# Mutating a minibinder against an IS200-like transposase domain

The surface this binder covers is helical, with methionine, phenylalanine and leucine side chains set among charged and polar ones. It belongs to the target, a Transposase IS200-like domain-containing protein from Planctomycetia. All structures and binding effects here are computational predictions, not measurements.

Target sequence: MNDSPLGLFITWTVYGTFLPGDARHWRHRIGGEQPSSAGLQRWHQERLVHPVILLDNKMRQLASDSIAEMTDFRDWTIWNIQARTNHVHVVVSAPGYAPALVRDQMKAQATRGLRRSFPVFVDRPVWTTKGDIQFLDTEADIETCVRYLSEAQDRKGRDQ

Starting binder, 71 residues: YSEQFLIFLDELLFQIAFYFHKHPEISPERRPEIIASGVERYTKFYSEGKITDRESFDDFLDAFLDEAEAQ

Folding the sequences together gives this model.
Amino acid sequence: MNDSPLGLFITWTVYGTFLPGDARHWRHRIGGEQPSSAGLQRWHQERLVHPVILLDNKMRQLASDSIAEMTDFRDWTIWNIQARTNHVHVVVSAPGYAPALVRDQMKAQATRGLRRSFPVFVDRPVWTTKGDIQFLDTEADIETCVRYLSEAQDRKGRDQ
Amino acid sequence: YSEQFLIFLDELLFQIAFYFHKHPEISPERRPEIIASGVERYTKFYSEGKITDRESFDDFLDAFLDEAEAQ
């Protein structure tokens, strides 16, 4: 019980893609780079069993809606949810639940929603295994994390 | 019972409750039958080694809810 953080910043990626550097550096002014990882990512993609399927606008909205519906029913608090072309960010409070369980259930719910509406996802992975979890220990951490994600989304929305 | 068994059982019960929430037309008289069937089938499949990881549990869950909807 006392080991439960106030909030979780969870990020996972689309099958066949790497975790984005911005998820690692939300607390730093200078974002994290993935030096020399571009070649490794390309090599990896050439060896994949299934093709990479990136999320279009409808897929992103459905993933977000599927997660929000489930978490609302569970009485988990979603502070921010951002489904992007190749990854999903969620800032969530789920006291009393193991962080890995929270991540895995949100991923599973998004998978179910996507497969129901987009047959291309049936019988193949939607996401990479697991995903990054960062603990948010204070309300200020949660607020800062949400602001950072919202500002990044606003920039991308203007550049669409 | 193992930790994995209890974690997936909790998720099954959650998903059944969530299914009832999304389908209010399901009569209150049918709901205990669906719950009991879900727990019984889950326990049997797990004991038979048919549920060993996230993917096999998700396959079980999807099949179970699809059958419940068809009834």
């Amino acid at each position: 019980m006392n080991d439960s953080p106030l909030g979780l910043f969870i990020t996972w990626t689309v099958y066949g893609t790497f975790l984005p550097g911005d998820a690692r550096h939300w607390r730093h002014r200078i974002g994290g780079e993935q030096p020399s990882s571009a070649g490794l990512q390309r090599w990896h993609q050439e060896r994949l069993v299934h093709p990479v399927i990136l999320l279009d606008n409808k897929m992103r909205q459905l993933a977000s809606d599927s997660i929000a519906e489930m978490t609302d029913f569970r009485d988990w608090t979603i502070w921010n949810i951002q489904a992007r072309t190749n990854h999903v960010h969620v800032v969530v409070s789920a006291p009393g639940y193991a962080p890995a369980l929270v991540r895995d259930q949100m991923k599973a719910q998004a998978t179910r929603g996507l497969r129901r509406s987009f047959p291309v996802f049936v019988d193949r992975p939607v996401w990479t295994t697991k995903g990054d979890i960062q603990f948010l220990d204070t309300e200020a951490d949660i607020e800062t994390c949400v602001r950072y994600l919202s500002e990044a989304q606003d920039r991308k929305g203007r550049d669409q | 019972y193992s930790e994995q068994f209890l974690i997936f059982l909790d998720e099954l019960l959650f998903q059944i409750a969530f299914y009832f929430h999304k389908h209010p037309e399901i009569s209150p008289e049918r709901r205990p039958e669906i719950i009991a069937s879900g727990v019984e089938r889950y326990t049997k499949f797990y004991s038979e080694g048919k549920i060993t990881d996230r993917e096999s549990f998700d396959d079980f869950l999807d099949a179970f809810l699809d059958e419940a909807e068809a009834q």

The binder meets the target through helices 1 and 3. Each design is made from the parent, meaning the best design so far, and compared with it. Mutations are always in the binder.

## A17Y + D58N

Binder Ala17, in helix 1, rests on target Phe73, and Asp58, in helix 3, forms a salt bridge with target Arg112. What is the predicted binding outcome of A17Y + D58N?

Result: A large improvement, and this design becomes the parent. Tyr17 only grazes Phe73, while Asn58 gives up the bridge and brushes target Ala108. Binder Asp66 now pairs with Arg112, and binder Arg54 lies against target Asp104. Helix 3 may sit more comfortably, but neither mutation can be credited alone.

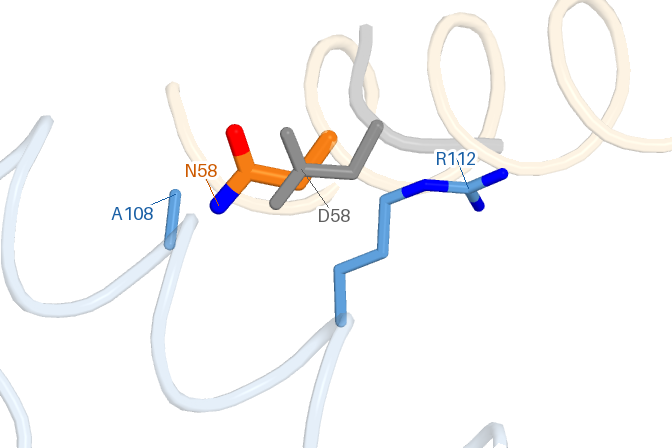
D58N near target Ala108 and Arg112, with the old side chain gray, the new one orange and target residues blue. The close-ups each come from a single predicted structure, whose polar contacts are dashed; the description keeps to bonds found in a majority of the models.

## K44E

Binder Lys44, in helix 2, has no lasting contact with the target. How is K44E expected to change binding?

Result: It leaves predicted binding about as is, and the parent stays. Glu44 is also out of contact, which probably explains why reversing the charge matters little. Binder Arg54 loses its packing against target Asp104 at no evident cost.

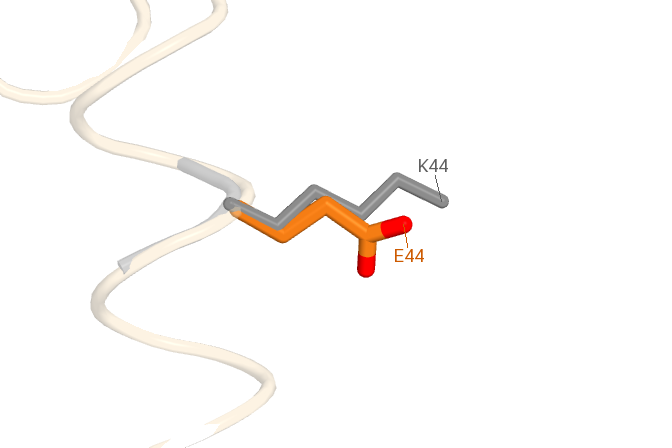
K44E, with no target residue close enough to draw.

## E11P

Binder Glu11, in helix 1, lies against target Gln105 and hydrogen-bonds to it. Does E11P make a better, worse or equivalent predicted binder?

Result: A far worse one, with no reliable placement on the target. Proline cannot make that side-chain bond and lacks the backbone NH a helix needs, so it likely distorts helix 1.

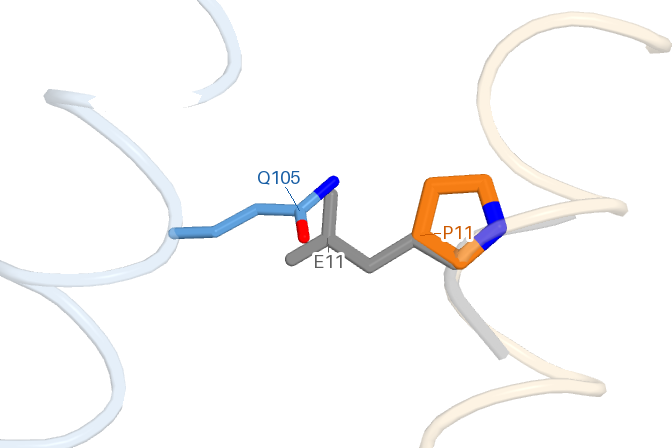
E11P laid onto the parent's pose, beside target Gln105.

## N58F + L65I

In helix 3, binder Asn58 brushes target Ala108, and Leu65 leans on target Arg112. Is the N58F + L65I variant predicted to bind less well than the parent?

Result: Yes, much less well, and its position becomes uncertain. A phenyl ring may crowd the space at 58, or isoleucine, branched near the backbone, may suit the helix less than leucine.

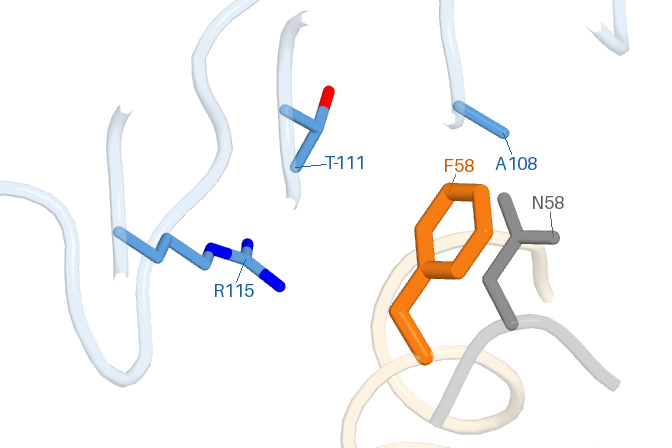
N58F with target Ala108, Thr111 and Arg115.

## P32K + R54Y

Binder Pro32, in helix 2, makes no persistent target contact, while Arg54, in helix 3, lies against target Asp104. Is predicted binding up, down or flat after P32K + R54Y?

Result: Up, making this the new parent. Lys32 stays out of contact, but Tyr54 spreads over target Ala100, Leu101 and Asp104. Binder Glu11 gains a salt bridge to target Arg74, and Asn58 hydrogen-bonds to target Gln105 and settles against Ala108. Binder Gln15 loses its bond to target Gln109, and Leu65 and Asp66 let go of target Arg112. The added nonpolar contact at 54 is a plausible cause, though Lys32 could contribute through the fold.

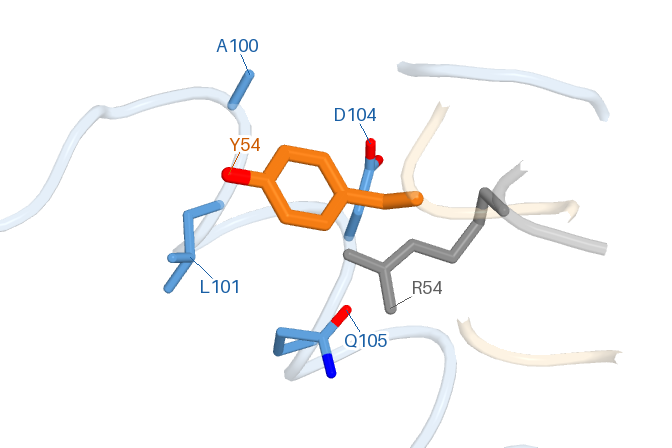
R54Y with target Ala100, Leu101, Asp104 and Gln105.

## I7F + D62A

Binder Ile7, in helix 1, just reaches target Leu101, and Asp62, in helix 3, nestles against target Arg112 in a salt bridge. What outcome is predicted for I7F + D62A?

Result: A large reduction, with no dependable docking. Alanine offers Arg112 neither a charge nor a hydrogen bond, which may be the problem, but the bulkier Phe7 could also interfere.

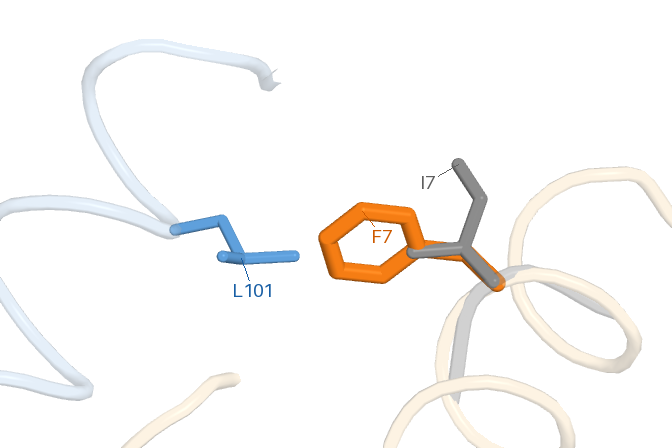
I7F laid onto the parent's pose, beside target Leu101.

## Y17L + L61D

Binder Tyr17 grazes target Phe73, and Leu61, in helix 3, grazes target Arg112. How does Y17L + L61D change modelled binding?

Result: It erodes it, even though Asp61 forms a salt bridge with Arg112. Leu17 keeps a light touch on Phe73, while binder Phe14 loses target Met70. Replacing leucine with a charge may unsettle the binder's own packing by more than the bridge repays.

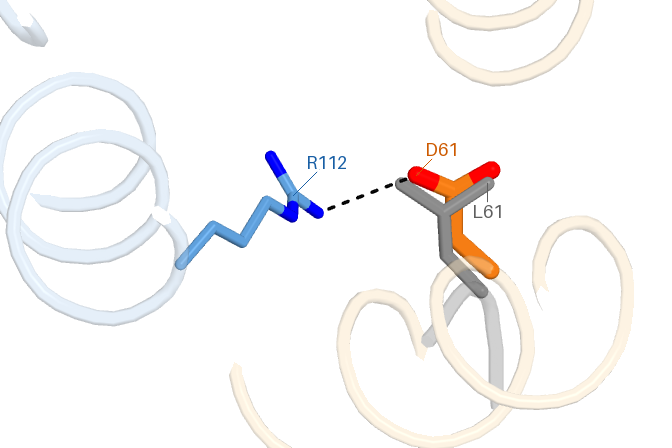
L61D beside target Arg112.

## Q15T

Binder Gln15, in helix 1, lightly touches target Arg74, Gln105, Gln109 and Arg112. Is Q15T predicted to be better, worse or equivalent?

Result: Far worse. Thr15 reaches only the glutamines. Binder Glu11 shifts its packing from target Gln105 to Leu101, Phe14 leaves target Met70, and Asn58 loses a hydrogen bond to target Arg112. New contacts from binder Phe18 to target Gln109 and binder Lys22 to target Glu69 do not compensate. Short, branched threonine probably fits this central spot poorly, disturbing its neighbours.

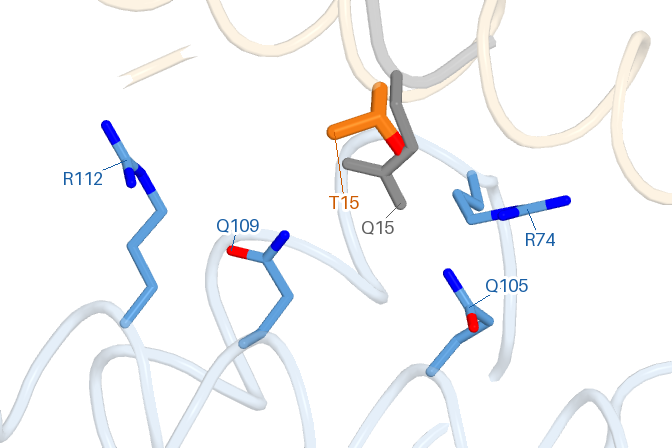
Q15T with target Arg74, Gln105, Gln109 and Arg112.

## E11W + D62T

Binder Glu11 bridges to target Arg74 and bonds to Gln105, while Asp62 bridges to target Arg112. Is the E11W + D62T variant expected to bind less well than the parent?

Result: No, about as well, so the parent is retained. Trp11 lies across target Met70, Arg74 and Gln105, and Thr62 hydrogen-bonds to Arg112. Binder Asp10 takes over the Arg74 bridge, Ile7 meets target Leu101 and Gln15 bonds to target Gln109. Meanwhile binder Tyr54 leaves Ala100 and Leu101, and Asn58 releases Gln105. Gains and losses appear to balance.

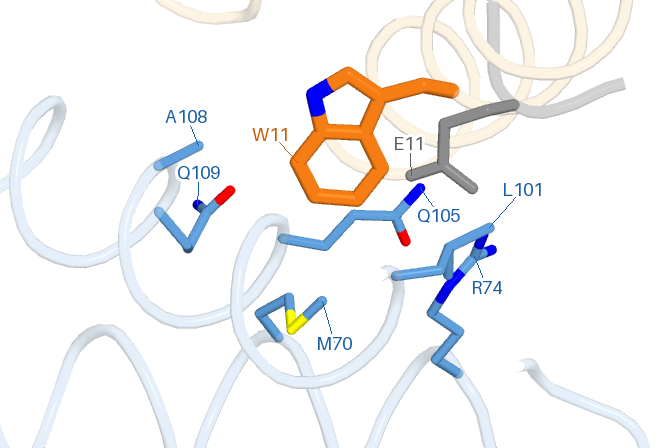
E11W with target Met70, Arg74, Leu101, Gln105, Ala108 and Gln109.

## H21F + L61I

Binder His21, in helix 1, rests against target Phe73, and Leu61 skims target Arg112. Is computed binding up, down or flat after H21F + L61I?

Result: Flat, and neither mutation is kept. Phe21 and Ile61 repeat the old contacts, while binder Glu11 moves its packing from target Gln105 to Leu101. A ring for a ring and one aliphatic residue for another seem to preserve the fit.

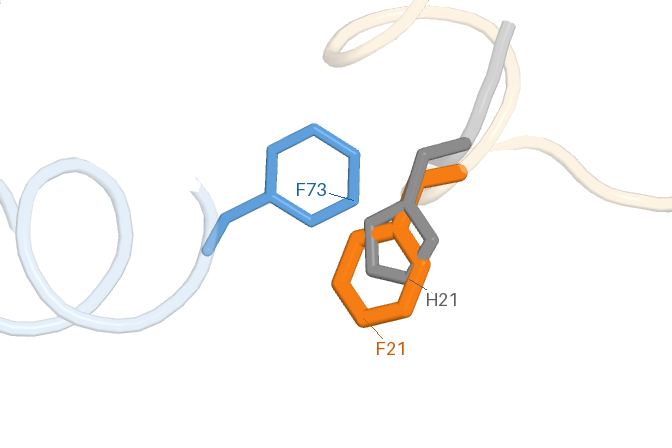
H21F beside target Phe73.

## F14Y + Y54D

Binder Phe14, in helix 1, sits against target Met70, Phe73 and Arg74, and Tyr54 covers target Ala100, Leu101 and Asp104. What is the predicted outcome of F14Y + Y54D?

Result: A reduction. Tyr14 keeps Arg74 and hydrogen-bonds to target Tyr97, but leaves Met70 and Phe73. Asp54 puts a negative charge against Asp104, binder Glu11 loses target Gln105, and binder Lys22 nears the like-charged target Arg116. Both lost nonpolar packing and repulsion could contribute.

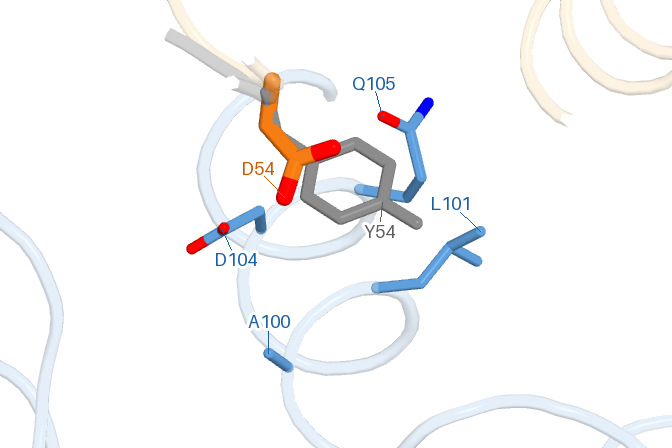
Y54D with target Ala100, Leu101, Asp104 and Gln105.

## F18V + E69L

Binder Phe18, in helix 1, presses against target Glu69, Met70 and Phe73. The binder's own Glu69, in helix 3, grazes target Arg116. How should F18V + E69L affect binding, by prediction?

Result: It erodes it severely, leaving no trustworthy pose. Valine is likely too small to replace the ring, although losing an acid near Arg116 may also matter.

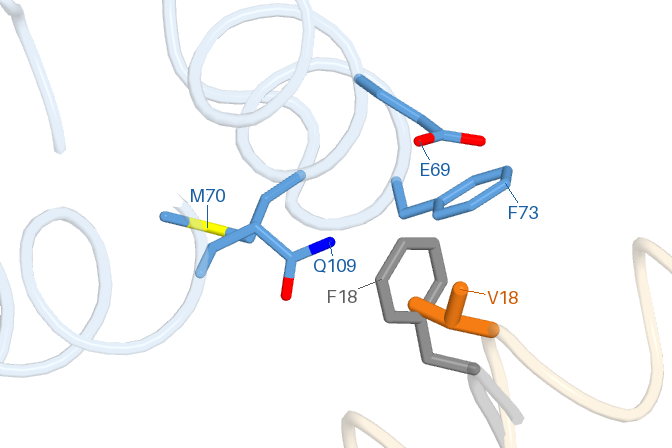
F18V with target Glu69, Met70, Phe73 and Gln109.

## E55L + F57Y

In helix 3, binder Glu55 just reaches target Thr129, and Phe57 just reaches target Gln105. Does E55L + F57Y give a better, worse or equivalent modelled binder?

Result: A far worse one. Neither new residue holds a target contact, and binder Asn58 loses its hydrogen bonds to target Gln105 and Arg112. The old contacts seem too faint to explain the drop, so the mutations may act indirectly by displacing Asn58.

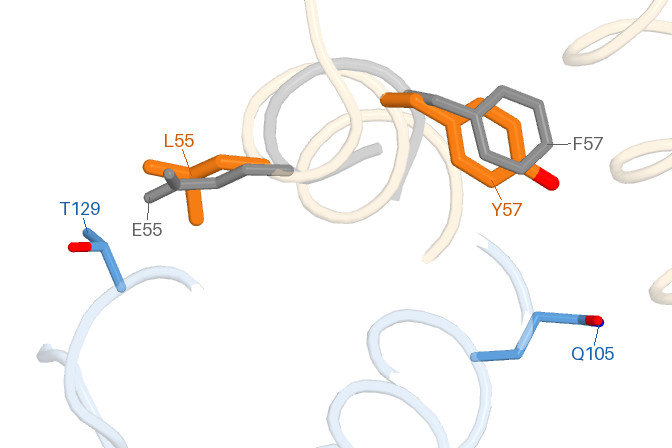
F57Y and E55L with target Gln105 and Thr129.

## Y54R + N58D

Binder Tyr54 covers target Ala100, Leu101 and Asp104, while Asn58 rests on target Ala108 and bonds to Gln105 and Arg112. Y54R + N58D restores both starting residues. Is it predicted to bind less well than the parent?

Result: Yes, far less well. The pose shifts, and Arg54 and Asp58 only skim the surface. Binder Glu11 loses its bridge to target Arg74 and Asp62 its packing against Arg112, though Gln15 bonds to target Gln109. This stretch seems to prefer neutral residues, even with opposite charges available nearby.

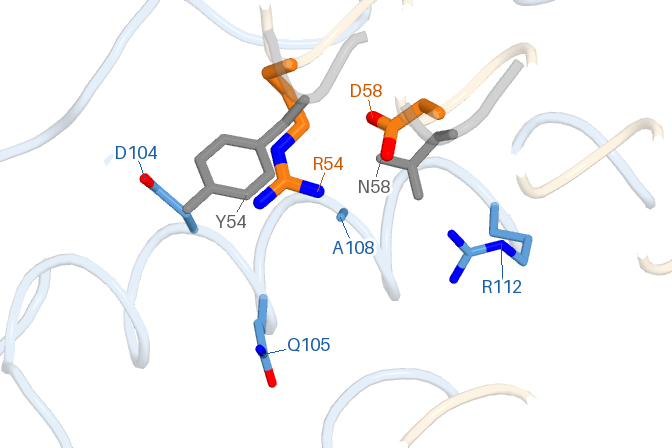
Y54R and N58D with target Asp104, Gln105, Ala108 and Arg112, the parent laid onto the new pose.

## Y54I

Binder Tyr54 lies over target Ala100, Leu101 and Asp104. Is predicted binding up, down or flat after Y54I?

Result: Up, and this design becomes the parent. Ile54 fits against target Asp104 and Gln105. Binder Asn58 loses its packing against target Ala108, and Lys22 approaches the like-charged target Arg116. The contacts do not readily explain the gain, but a compact nonpolar side chain may seat better than a ring.

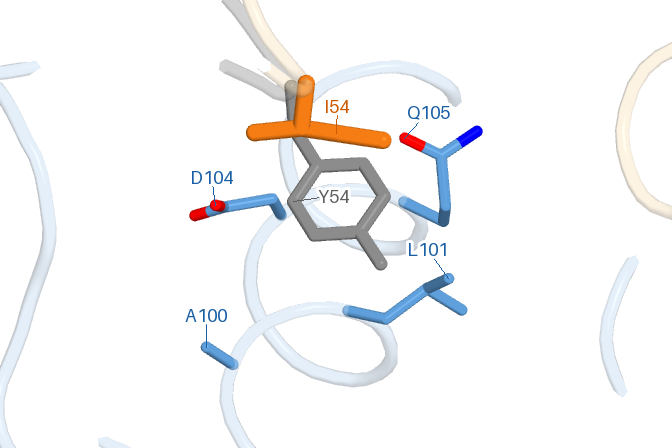
Y54I with target Ala100, Leu101, Asp104 and Gln105.

## F14D + H21P

Binder Phe14 contacts target Met70, Phe73 and Arg74, and His21 leans on Phe73. What binding outcome is computed for F14D + H21P?

Result: A large reduction, with no settled placement. Aspartate brings a charge to a largely greasy patch, and proline may disrupt helix 1. Either could suffice.

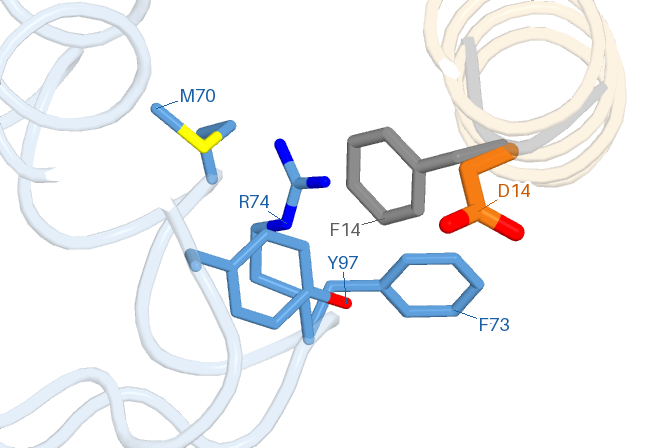
F14D laid onto the parent's pose, with target Met70, Phe73, Arg74 and Tyr97.

## F14M + F18L

Binder Phe14 and Phe18 share target Met70 and Phe73, with Phe14 also reaching Arg74 and Phe18 reaching target Glu69. How does F14M + F18L change expected binding?

Result: It erodes it sharply, and the binder cannot be placed with confidence. Both replacements are hydrophobic, which suggests that the size or flat shape of at least one ring matters.

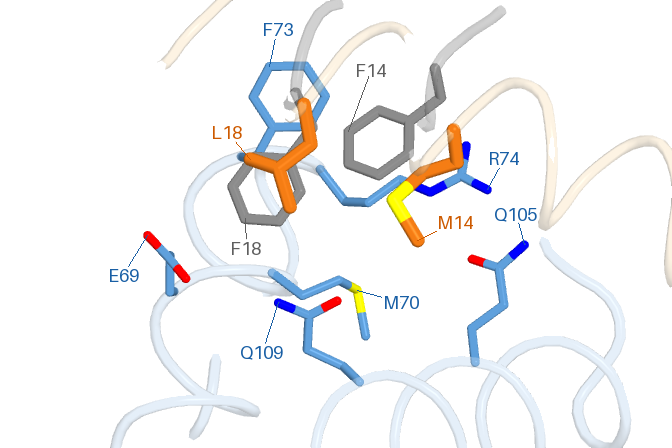
F14M and F18L with target Glu69, Met70, Phe73, Arg74, Gln105 and Gln109.

## What this target wants

The best design overall carries A17Y + P32K + R54I + D58N. It is predicted to bind far better than the start, with a confidently modelled interface.

Final binder: YSEQFLIFLDELLFQIYFYFHKHPEISPERRKEIIASGVERYTKFYSEGKITDIESFNDFLDAFLDEAEAQ

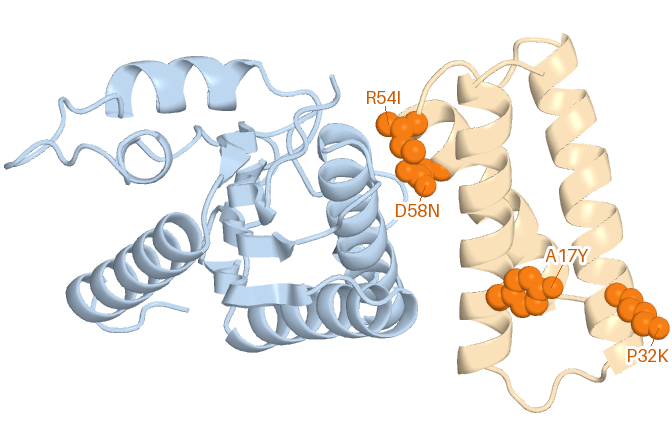
The final complex, target pale blue and binder pale orange, with side chains that differ from the start as orange spheres.

On binder helix 1, the predictions favor phenylalanine at 14 and 18, covering target Met70 and Phe73, with histidine or phenylalanine at 21. Binder Glu11 engages target Arg74 and Gln105, although tryptophan is tolerated alongside D62T. Glutamine is strongly preferred to threonine at 15.

On helix 3, they favor a compact nonpolar residue at 54, against target Asp104 and Gln105, and asparagine at 58, bonding to target Gln105 and Arg112. Position 62 appears to need a polar partner for Arg112, such as aspartate or threonine.

The predictions disfavor proline in helix 1, smaller replacements for Phe14 and Phe18, charge at 54, 58 or 61, and a bulky ring at 58. Most of these warnings come from paired mutations, so the blame on any one position remains an inference.